Mutating an antibody Fv against a SpoIIAA-like protein

The target is a SpoIIAA-like protein from Betaproteobacteria: MTHHDLSHWPLVVSVASGLSTLEDMQAFTDEWNRWLERGEPFASLRVFADADALVHPAGAAQAAKLWLHERGPAIRAQVMGMASVVPIDHYEKMRKMNVEKLFGVPADTFAQPEDALTWLQATVYTPRGLVLDQPSVLRSLAAQMKVPG

The starting Fv, with heavy chain (HC) and light chain (LC) each numbered sequentially: VH: DVQLQESGPSLVKPSQTLSLTCSVTGDSSTDDHWSWIRKFPGNRLEYMGYVNHEGGTRYNPSLKSRISITRDTSKNQYYLDLNSVTTEDTATYYCANKGESYWGQGTLVTVSA VL: DIVLTQSPATLSVTPGNSVSLSCRASQSIRGSLHWYQQKSHESPRLLIKYASELASGIPSRFSGSGSGTDFTLSINSVETEDFGMYFCQQRFSFYRTFGGGTKLEIK

A model of the two together, with the target as the first chain:
Amino acid sequence: MTHHDLSHWPLVVSVASGLSTLEDMQAFTDEWNRWLERGEPFASLRVFADADALVHPAGAAQAAKLWLHERGPAIRAQVMGMASVVPIDHYEKMRKMNVEKLFGVPADTFAQPEDALTWLQATVYTPRGLVLDQPSVLRSLAAQMKVPG
Amino acid sequence: DVQLQESGPSLVKPSQTLSLTCSVTGDSSTDDHWSWIRKFPGNRLEYMGYVNHEGGTRYNPSLKSRISITRDTSKNQYYLDLNSVTTEDTATYYCANKGESYWGQGTLVTVSA
Amino acid sequence: DIVLTQSPATLSVTPGNSVSLSCRASQSIRGSLHWYQQKSHESPRLLIKYASELASGIPSRFSGSGSGTDFTLSINSVETEDFGMYFCQQRFSFYRTFGGGTKLEIK
């Protein structure tokens, strides 16, 4: 299940935990479609809270391929950058995935939220003349990670 | 089906504030941004700014602090205020939404003594 | 400021022929470019989203290409209803800007 926090716009903060279904994936792409339709640039921070969140349901790869084909032009135009935070035990494997090539936008993978936010500031925010309130994002992540499922 | 309509004065005197309303009907989402664009004589378009889904605003730097864009989501209305106008602000003013997919018909505002 | 330079300023064409309109950005805007048509006494009409995505209800004779700084709007087999102004708009920055326009007129 994934929870989205838009209170830090233009940064969307998403926290994924536990196994997901194809229905969960549809809900995720439906939210992304809504954000893309706003026509305002945004960045994505995805935090995978546990190893189960990295597991894709059967059929997910094909569904993702179709969605990226359809929405690719909008994603490449409007998504400023993407940072992923994965569990440390999976970091070395997950950092080998080329998310930047897949989505066509600046993207990288991290083991700690602090490193992801530092990268977002330097690579995504600063070139556009923006300042990211990193402490505020960290407080929201801490609060969200404590909420019972 | 989204419909947008600009309303307000067609004549404004120099140094006054130009105030326009955009009324929106049909399938409209509060998740959207709402923008104002103007067309000068001579067919030059200028993006003036927008108000987003959180009430945040982004303004064209050339308008500096003369511009204010606000919203009343309960009335589904969006407003443009442009202060201290001059004859150079004479233009057709448009509101737009859904990534500028839908536009109003435009309203000509003349700034003249 | 991101400046968009459109060329040519005026393009004369006989209906049935094909044309290409140019928009060049002063810095990379990746694919964040829309194309609009505006006929006399009408509101702007969105033609192309994000450099290459055809907007809803737009005839397939319109197409867009480009990325980075150089963008092209193509019209295959121009029809009499296509004459008017064409504008590019960048959406890379938060306050967006328009190009100066290209007038498409009958030859």
């Amino acid at each position: 299940m994934t929870h989205h926090d838009l209170s830090h716009w233009p940064l969307v903060v998403s926290v994924a935990s536990g196994l997901s279904t194809l229905e969960d994936m549809q809900a995720f792409t439906d939210e992304w479609n809504r954000w893309l339709e706003r026509g305002e640039p945004f960045a994505s921070l995805r935090v995978f809270a546990d190893a189960d969140a990295l597991v894709h349901p059967a059929g997910a790869a094909q569904a993702a391929k179709l969605w990226l084909h359809e929405r690719g032009p909008a994603i490449r135009a409007q998504v400023m950058g993407m940072a992923s935070v994965v569990p440390i035990d999976h970091y070395e494997k997950m950092r080998k995935m080329n998310v930047e090539k897949l989505f066509g936008v600046p993207a990288d993978t991290f083991a700690q939220p602090e490193d992801a936010l530092t990268w977002l500031q330097a690579t995504v925010y600063t070139p556009r003349g923006l300042v990211l309130d990193q402490p505020s994002v960290l407080r929201s992540l801490a609060a969200q990670m404590k909420v019972p499922g | 089906d989204v419909q947008l309509q600009e309303s307000g004065p067609s004549l404004v005197k120099p140094s006054q504030t130009l105030s326009l309303t955009c009324s929106v009907t049909g399938d409209s989402s509060t998740d959207d941004h709402w923008s104002w664009i103007r067309k000068f004589p001579g067919n030059r378009l200028e993006y003036m700014g927008y108000v987003n889904h959180e009430g945040g605003t982004r303004y064209n730097p050339s308008l500096k602090s003369r511009i204010s864009i606000t919203r009343d989501t309960s009335k589904n209305q969006y407003y443009l205020d442009l202060n201290s106008v001059t004859t150079e602000d004479t233009a057709t003013y448009y509101c737009a939404n859904k990534g500028e997919s839908y536009w109003g018909q435009g309203t000509l505002v003349t700034v003249s003594a | 400021d991101i400046v968009l330079t459109q060329s040519p300023a005026t393009l004369s064409v006989t209906p049935g022929n094909s044309v290409s309109l140019s928009c060049r950005a002063s810095q990379s805007i990746r694919g964040s470019l829309h194309w609009y048509q505006q006929k006399s006494h009408e509101s702007p009409r969105l033609l192309i989203k994000y450099a290459s995505e055809l907007a809803s209800g737009i005839p397939s004779r319109f197409s867009g290409s480009g990325s980075g700084t150089d963008f092209t709007l193509s019209i295959n087999s121009v029809e009499t209803e296509d004459f008017g102004m064409y504008f590019c708009q960048q959406r890379f920055s938060f306050y967006r800007t328009f190009g100066g326009g290209t007038k498409l007129e009958i030859k």

All structures and effects described here are computed predictions, and real binding may differ.

Variant 1. HC glutamate 54 to tyrosine is worth a look, because it is predicted to impair binding severely. In the parent, this CDR-H2 glutamate only grazes target Leu6, and with tyrosine the model finds no convincing way to dock the Fv. So faint a contact does not explain the result, though a negative charge may suit the neighbourhood of target Arg38 better than a bulky ring.

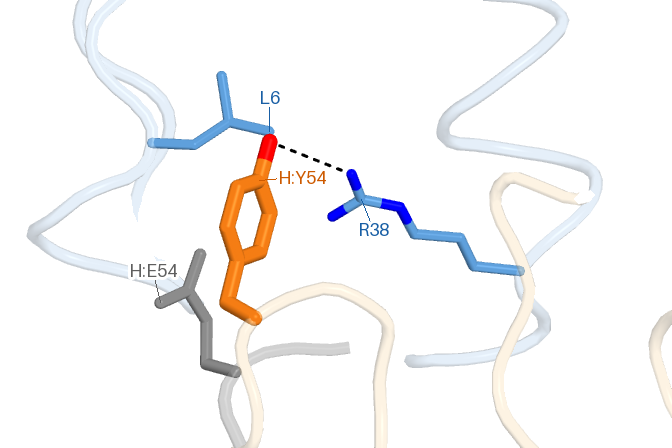
HC glutamate 54 to tyrosine near target Leu6 and Arg38, with the old side chain gray, the new one orange and target residues blue. In every panel, a dashed line is a polar contact in that particular model; the text goes by what most predictions agree on, which may be fewer bonds.

Variant 2. There is reason to expect that HC tyrosine 50 to aspartate makes binding much weaker. The tyrosine, also in CDR-H2, lies against target Glu40, whereas the variant has no reliable binding mode. Losing the broad ring probably leaves that glutamate without its support, and putting a second carboxylate beside it may add repulsion.

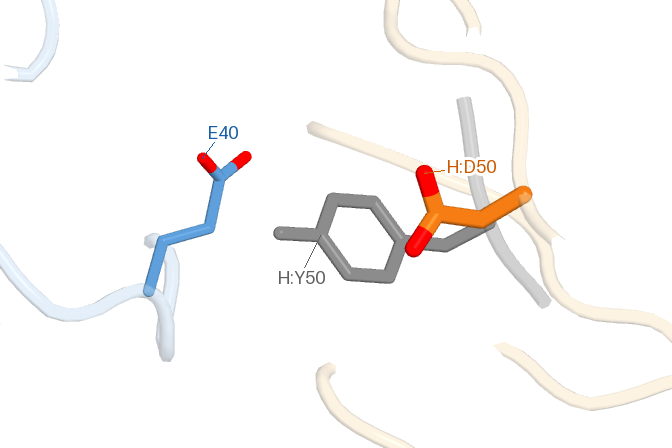
HC tyrosine 50 to aspartate, shown with target Glu40.

Variant 3. With HC glycine 99 changed to alanine, affinity for the target will probably increase. The glycine in CDR-H3 brushes target Glu37, and the alanine brushes target Gly39, so the contacts offer little explanation. Alanine allows fewer backbone conformations than glycine and may steady this short loop. This variant becomes the parent.

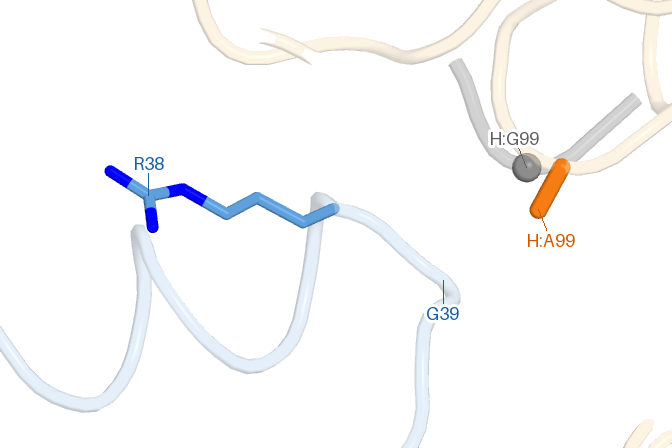
HC glycine 99 to alanine, shown with target Arg38 and Gly39.

Variant 4. With LC glycine 31 to arginine and LC phenylalanine 92 to leucine, predicted binding comes out far weaker than for the parent. LC Gly31, in CDR-L1, just reaches target Ala77. LC Phe92, in CDR-L3, rests against target Arg128 and hydrogen bonds to it through its own backbone. The variant cannot be placed with confidence. The new arginine may be crowded or repelled near target Arg76, and leucine lacks the aromatic face that suits an arginine partner, but we cannot separate the two effects.

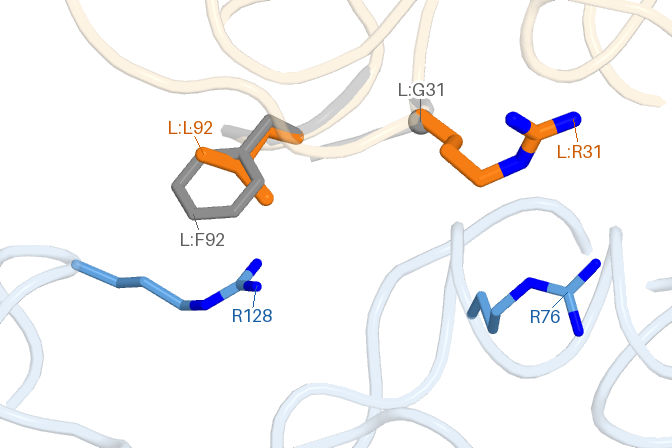
LC glycine 31 to arginine and LC phenylalanine 92 to leucine, laid onto the parent's pose with target Arg76 and Arg128.

Variant 5. Pairing HC tyrosine 50 to leucine with LC glycine 31 to aspartate is expected to impair binding greatly. In this parent, HC Tyr50 both packs against target Glu40 and hydrogen bonds to it, while LC Gly31 skims target Ala77. No dependable complex emerges for the variant. Leucine offers neither ring nor hydroxyl, and LC position 31 may have little room for a side chain of either charge. Either mutation could be responsible.

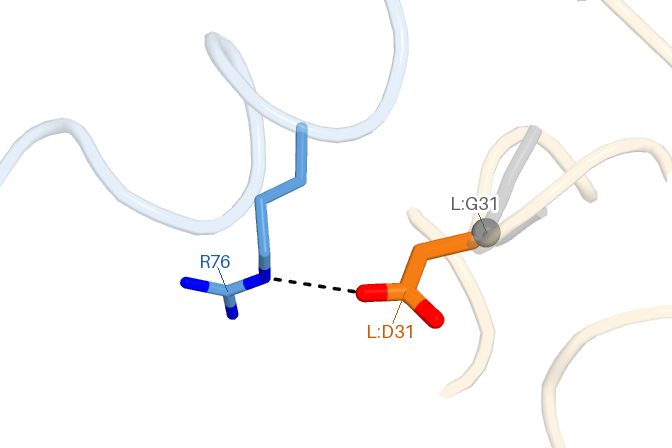
LC glycine 31 to aspartate, shown with target Arg76.

Variant 6. We have reason to expect that HC aspartate 32 to lysine makes binding far weaker. This CDR-H1 aspartate has only a glancing contact with target Arg38, yet with lysine the docking becomes uncertain. The aspartate may help shape its loop, and reversing the charge near an arginine could add a further penalty.

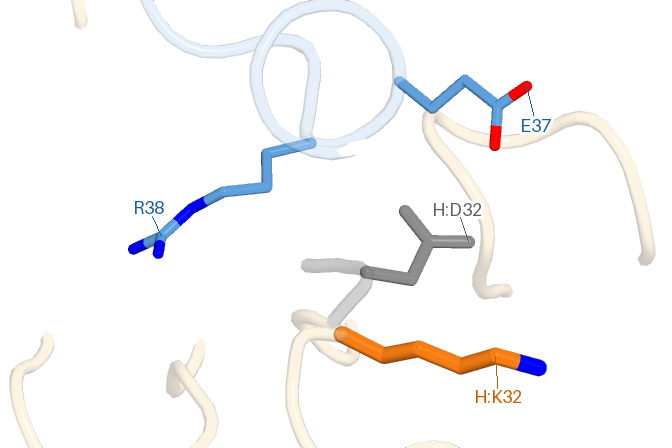
HC aspartate 32 to lysine, shown with target Glu37 and Arg38.

Variant 7. If we mutate LC tyrosine 50 to methionine, affinity will probably decrease. This CDR-L2 tyrosine covers target Pro73, Ala74, Ala77 and Gln78 and hydrogen bonds to the glutamine. Methionine keeps only the packing on target Gln78, which suggests that a flexible chain cannot cover this helical surface as a flat ring does.

The rest of the interface shifts too. HC Glu54 gains a salt bridge to target Arg38, LC Arg30 a hydrogen bond to the target Arg76 backbone, and LC Arg91 packing on target Gly39. Meanwhile, HC His33 loses its hydrogen bond to the target Arg38 backbone, and HC His53 stops packing on target Trp9 and Arg38.

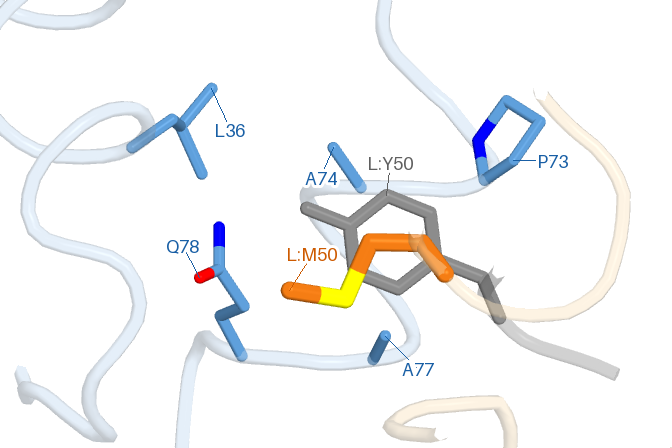
LC tyrosine 50 to methionine, shown with target Leu36, Pro73, Ala74, Ala77 and Gln78.

Variant 8. With LC serine 32 to threonine, modelled binding comes out much weaker than for the parent. The serine, in CDR-L1, hydrogen bonds to the backbone of target Ala77. Threonine retains a hydroxyl, yet gives no trustworthy pose. Its extra methyl group seems to be more than this site can hold.

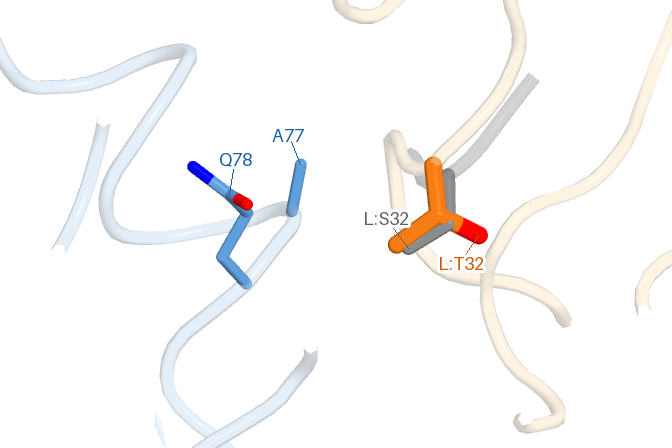
LC serine 32 to threonine, shown with target Ala77 and Gln78.

Variant 9. LC serine 32 to glycine is worth a look, because it is predicted to improve binding. The hydrogen bond to target Ala77 gives way to a light touch, while nearby LC Arg30 gains a hydrogen bond to the backbone of target Arg76. Taken with the threonine result, this suggests that room for the loop to settle matters more than the hydroxyl. We carry the glycine forward.

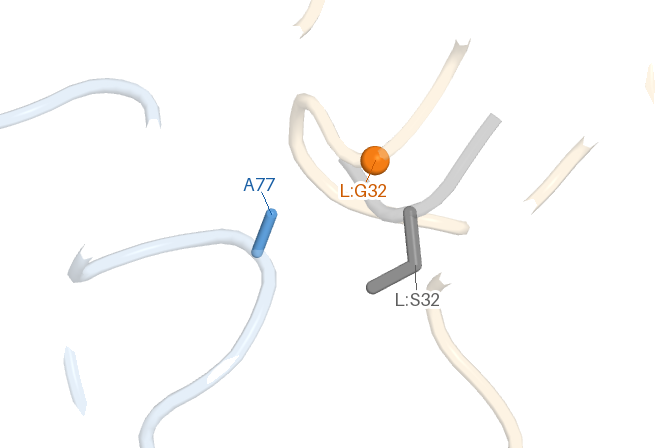
LC serine 32 to glycine, shown with target Ala77.

Variant 10. There is reason to expect that LC arginine 91 to valine, together with LC serine 93 to aspartate, makes binding stronger. Both sit in CDR-L3. The arginine hydrogen bonds to the backbone of target Gly39, whereas the valine uses its own backbone to bond to target Gln78. The serine grazes target Pro41, and the aspartate grazes both that proline and target Arg128.

The gain comes even though HC His33 loses its hydrogen bond to the target Arg38 backbone and LC Tyr50 loses its bond to target Gln78. A more negative loop may suit this arginine-rich surface, but neither mutation is tested alone. Both go into the new parent.

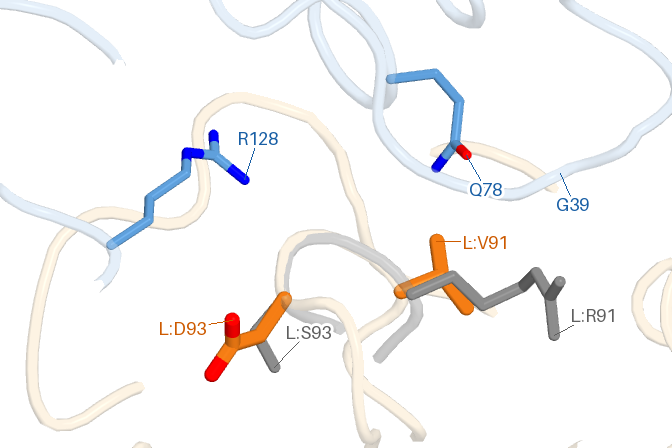
LC arginine 91 to valine and LC serine 93 to aspartate, shown with target Gly39, Gln78 and Arg128.

Variant 11. If LC glycine 32 goes to tyrosine, affinity will probably fall sharply. The glycine sits lightly against target Ala77, and the tyrosine variant finds no credible fit. Glycine is favored over serine here, and both over threonine and tyrosine, so a shortage of space is the simplest reading.

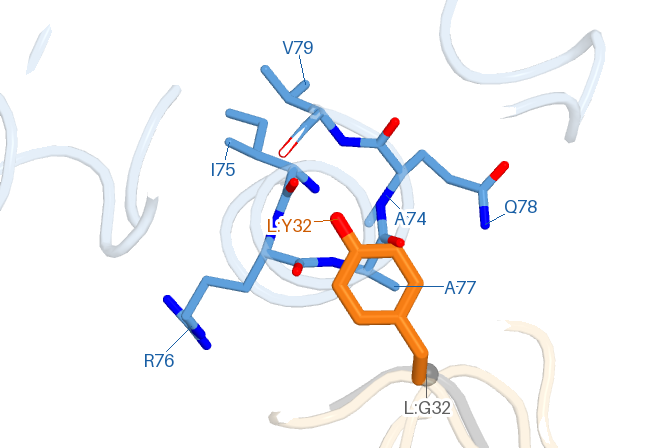
LC glycine 32 to tyrosine, laid onto the parent's pose with the target stretch from Ala74 to Val79.

Variant 12. With LC arginine 30 to lysine and LC phenylalanine 94 to alanine, computed binding comes out far weaker than for the parent. LC Arg30, in CDR-L1, packs on target Arg76 and hydrogen bonds to the target Val79 backbone, despite the like charge of target Arg128 nearby. LC Phe94, in CDR-L3, nestles among target Pro10, Glu40, Pro41, Met80 and Leu130. The variant has no well-defined pose. Alanine would leave that largely hydrophobic patch uncovered, and lysine lacks arginine's flat hydrogen-bonding group, so both may contribute.

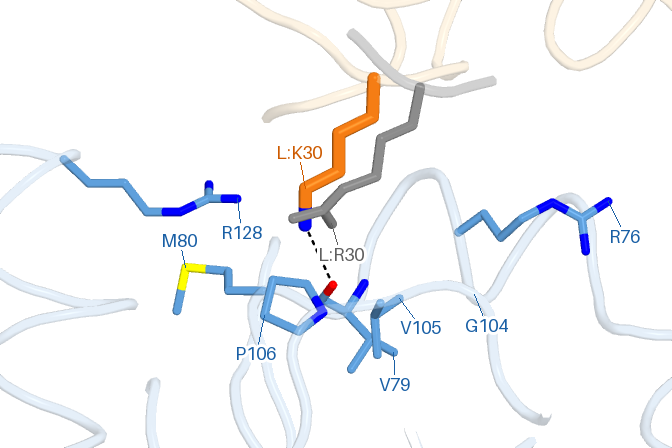
LC arginine 30 to lysine, shown with target residues including Arg76, Val79 and Arg128.

Variant 13. HC histidine 33 to aspartate deserves a look, because it is predicted to impair binding. The CDR-H1 histidine packs on target Glu40. Aspartate forms a salt bridge with target Arg38, but also brings its negative charge close to that glutamate. Elsewhere, HC Glu54 gains packing on target Trp9, and HC Asp31 loses its salt bridge to target Arg34. The repulsion and lost packing at target Glu40 plausibly outweigh the new ion pair.

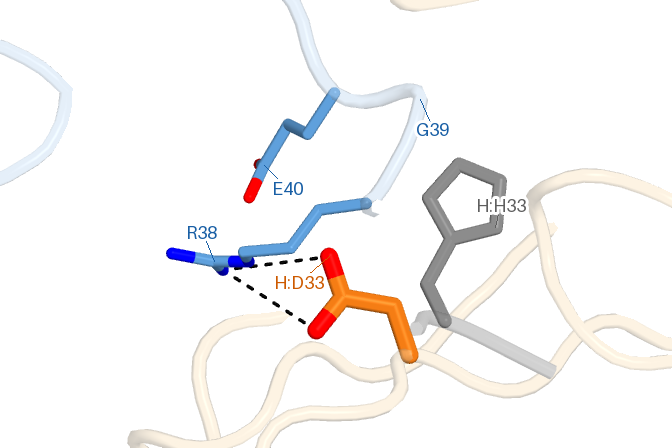
HC histidine 33 to aspartate, shown with target Arg38, Gly39 and Glu40.

Variant 14. We can expect that HC aspartate 32 to glutamine, with LC phenylalanine 92 to leucine, makes binding weaker. Neither residue at HC position 32 holds a steady contact with the target, although neighbouring HC Asp31 loses its salt bridge to target Arg34. LC Leu92 gives up the phenylalanine's packing and backbone hydrogen bond with target Arg128, and merely brushes target Arg76 and Ala77. That is the clearest local loss, but the glutamine may share the blame.

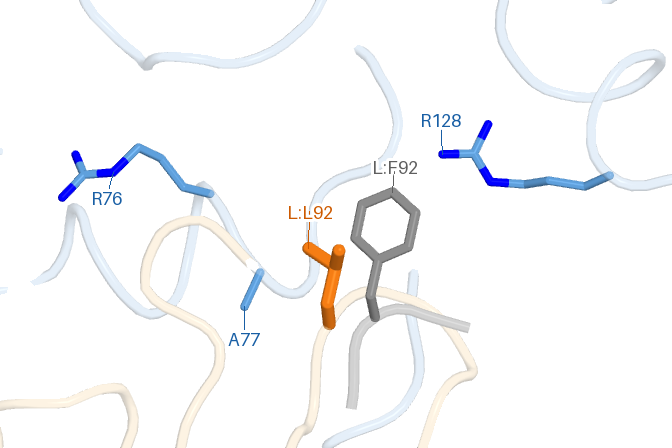
LC phenylalanine 92 to leucine, shown with target Arg76, Ala77 and Arg128.

Variant 15. With HC aspartate 31 to asparagine and HC glycine 56 to arginine, affinity will probably stay about where it is. HC Asp31, in CDR-H1, forms salt bridges with target Arg34 and Arg38 and packs on the latter, while asparagine only skims target Arg38. In CDR-H2, the glycine has no steady contact, the arginine just reaches target Trp9, and HC Glu54 gains packing on that tryptophan. Either the salt bridges contribute little or the new contacts offset their loss. The parent stays.

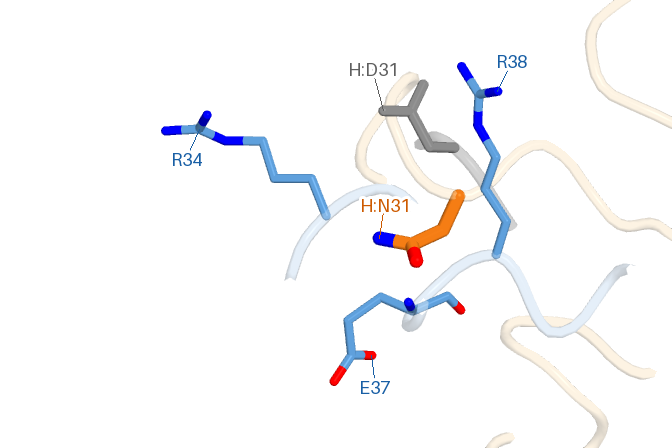
HC aspartate 31 to asparagine, shown with target Arg34, Glu37 and Arg38.

The best design is therefore variant 10, which carries HC glycine 99 to alanine, LC serine 32 to glycine, LC arginine 91 to valine and LC serine 93 to aspartate. Its interface is confidently modelled, and it is predicted to bind far better than the starting Fv.

Its sequence is: VH: DVQLQESGPSLVKPSQTLSLTCSVTGDSSTDDHWSWIRKFPGNRLEYMGYVNHEGGTRYNPSLKSRISITRDTSKNQYYLDLNSVTTEDTATYYCANKAESYWGQGTLVTVSA VL: DIVLTQSPATLSVTPGNSVSLSCRASQSIRGGLHWYQQKSHESPRLLIKYASELASGIPSRFSGSGSGTDFTLSINSVETEDFGMYFCQQVFDFYRTFGGGTKLEIK

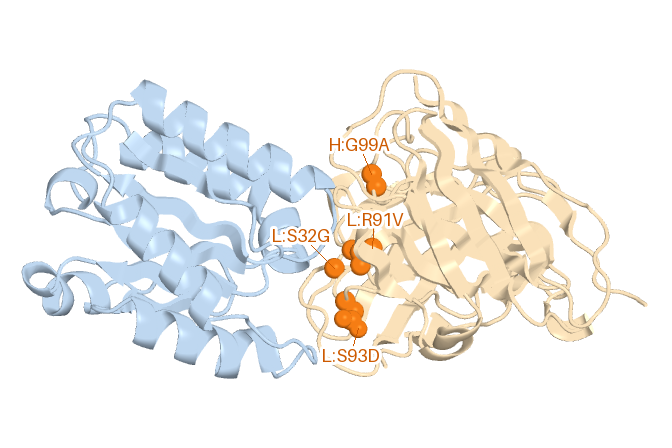
The whole final complex, with the target pale blue, the Fv pale orange and the side chains that differ from the start as orange spheres.

So what does this target want? Around target Gly39 and Glu40, the predictions favor rings and hydrogen-bond donors. HC His33, Tyr50 and Asn52 surround the glutamate, while HC Lys98 and LC Arg96 bond to the glycine's backbone. Beside them, HC His53 engages target Trp9 and Arg38, and HC Asp31 pairs with target Arg34 and Arg38, though those salt bridges may be dispensable.

On the light chain, the predictions favor aromatic cover: LC Tyr50 on the helix from target Pro73 to Gln78, LC Phe92 on target Arg128, and LC Phe94 in the patch around target Pro41 and Met80. LC Arg30 reaches the target Val79 backbone, although it and the two phenylalanines are tested only in double mutants. Small residues are favored at LC positions 31 and 32 and alanine at HC position 99, as is the pairing of LC Val91 with Asp93.

The predictions argue against bulk near target Ala77, negative charge next to target Glu40, and trading the contact rings for aliphatic chains. They also favor keeping HC Asp32 and Glu54, whose replacement can be costly even though they scarcely touch the target.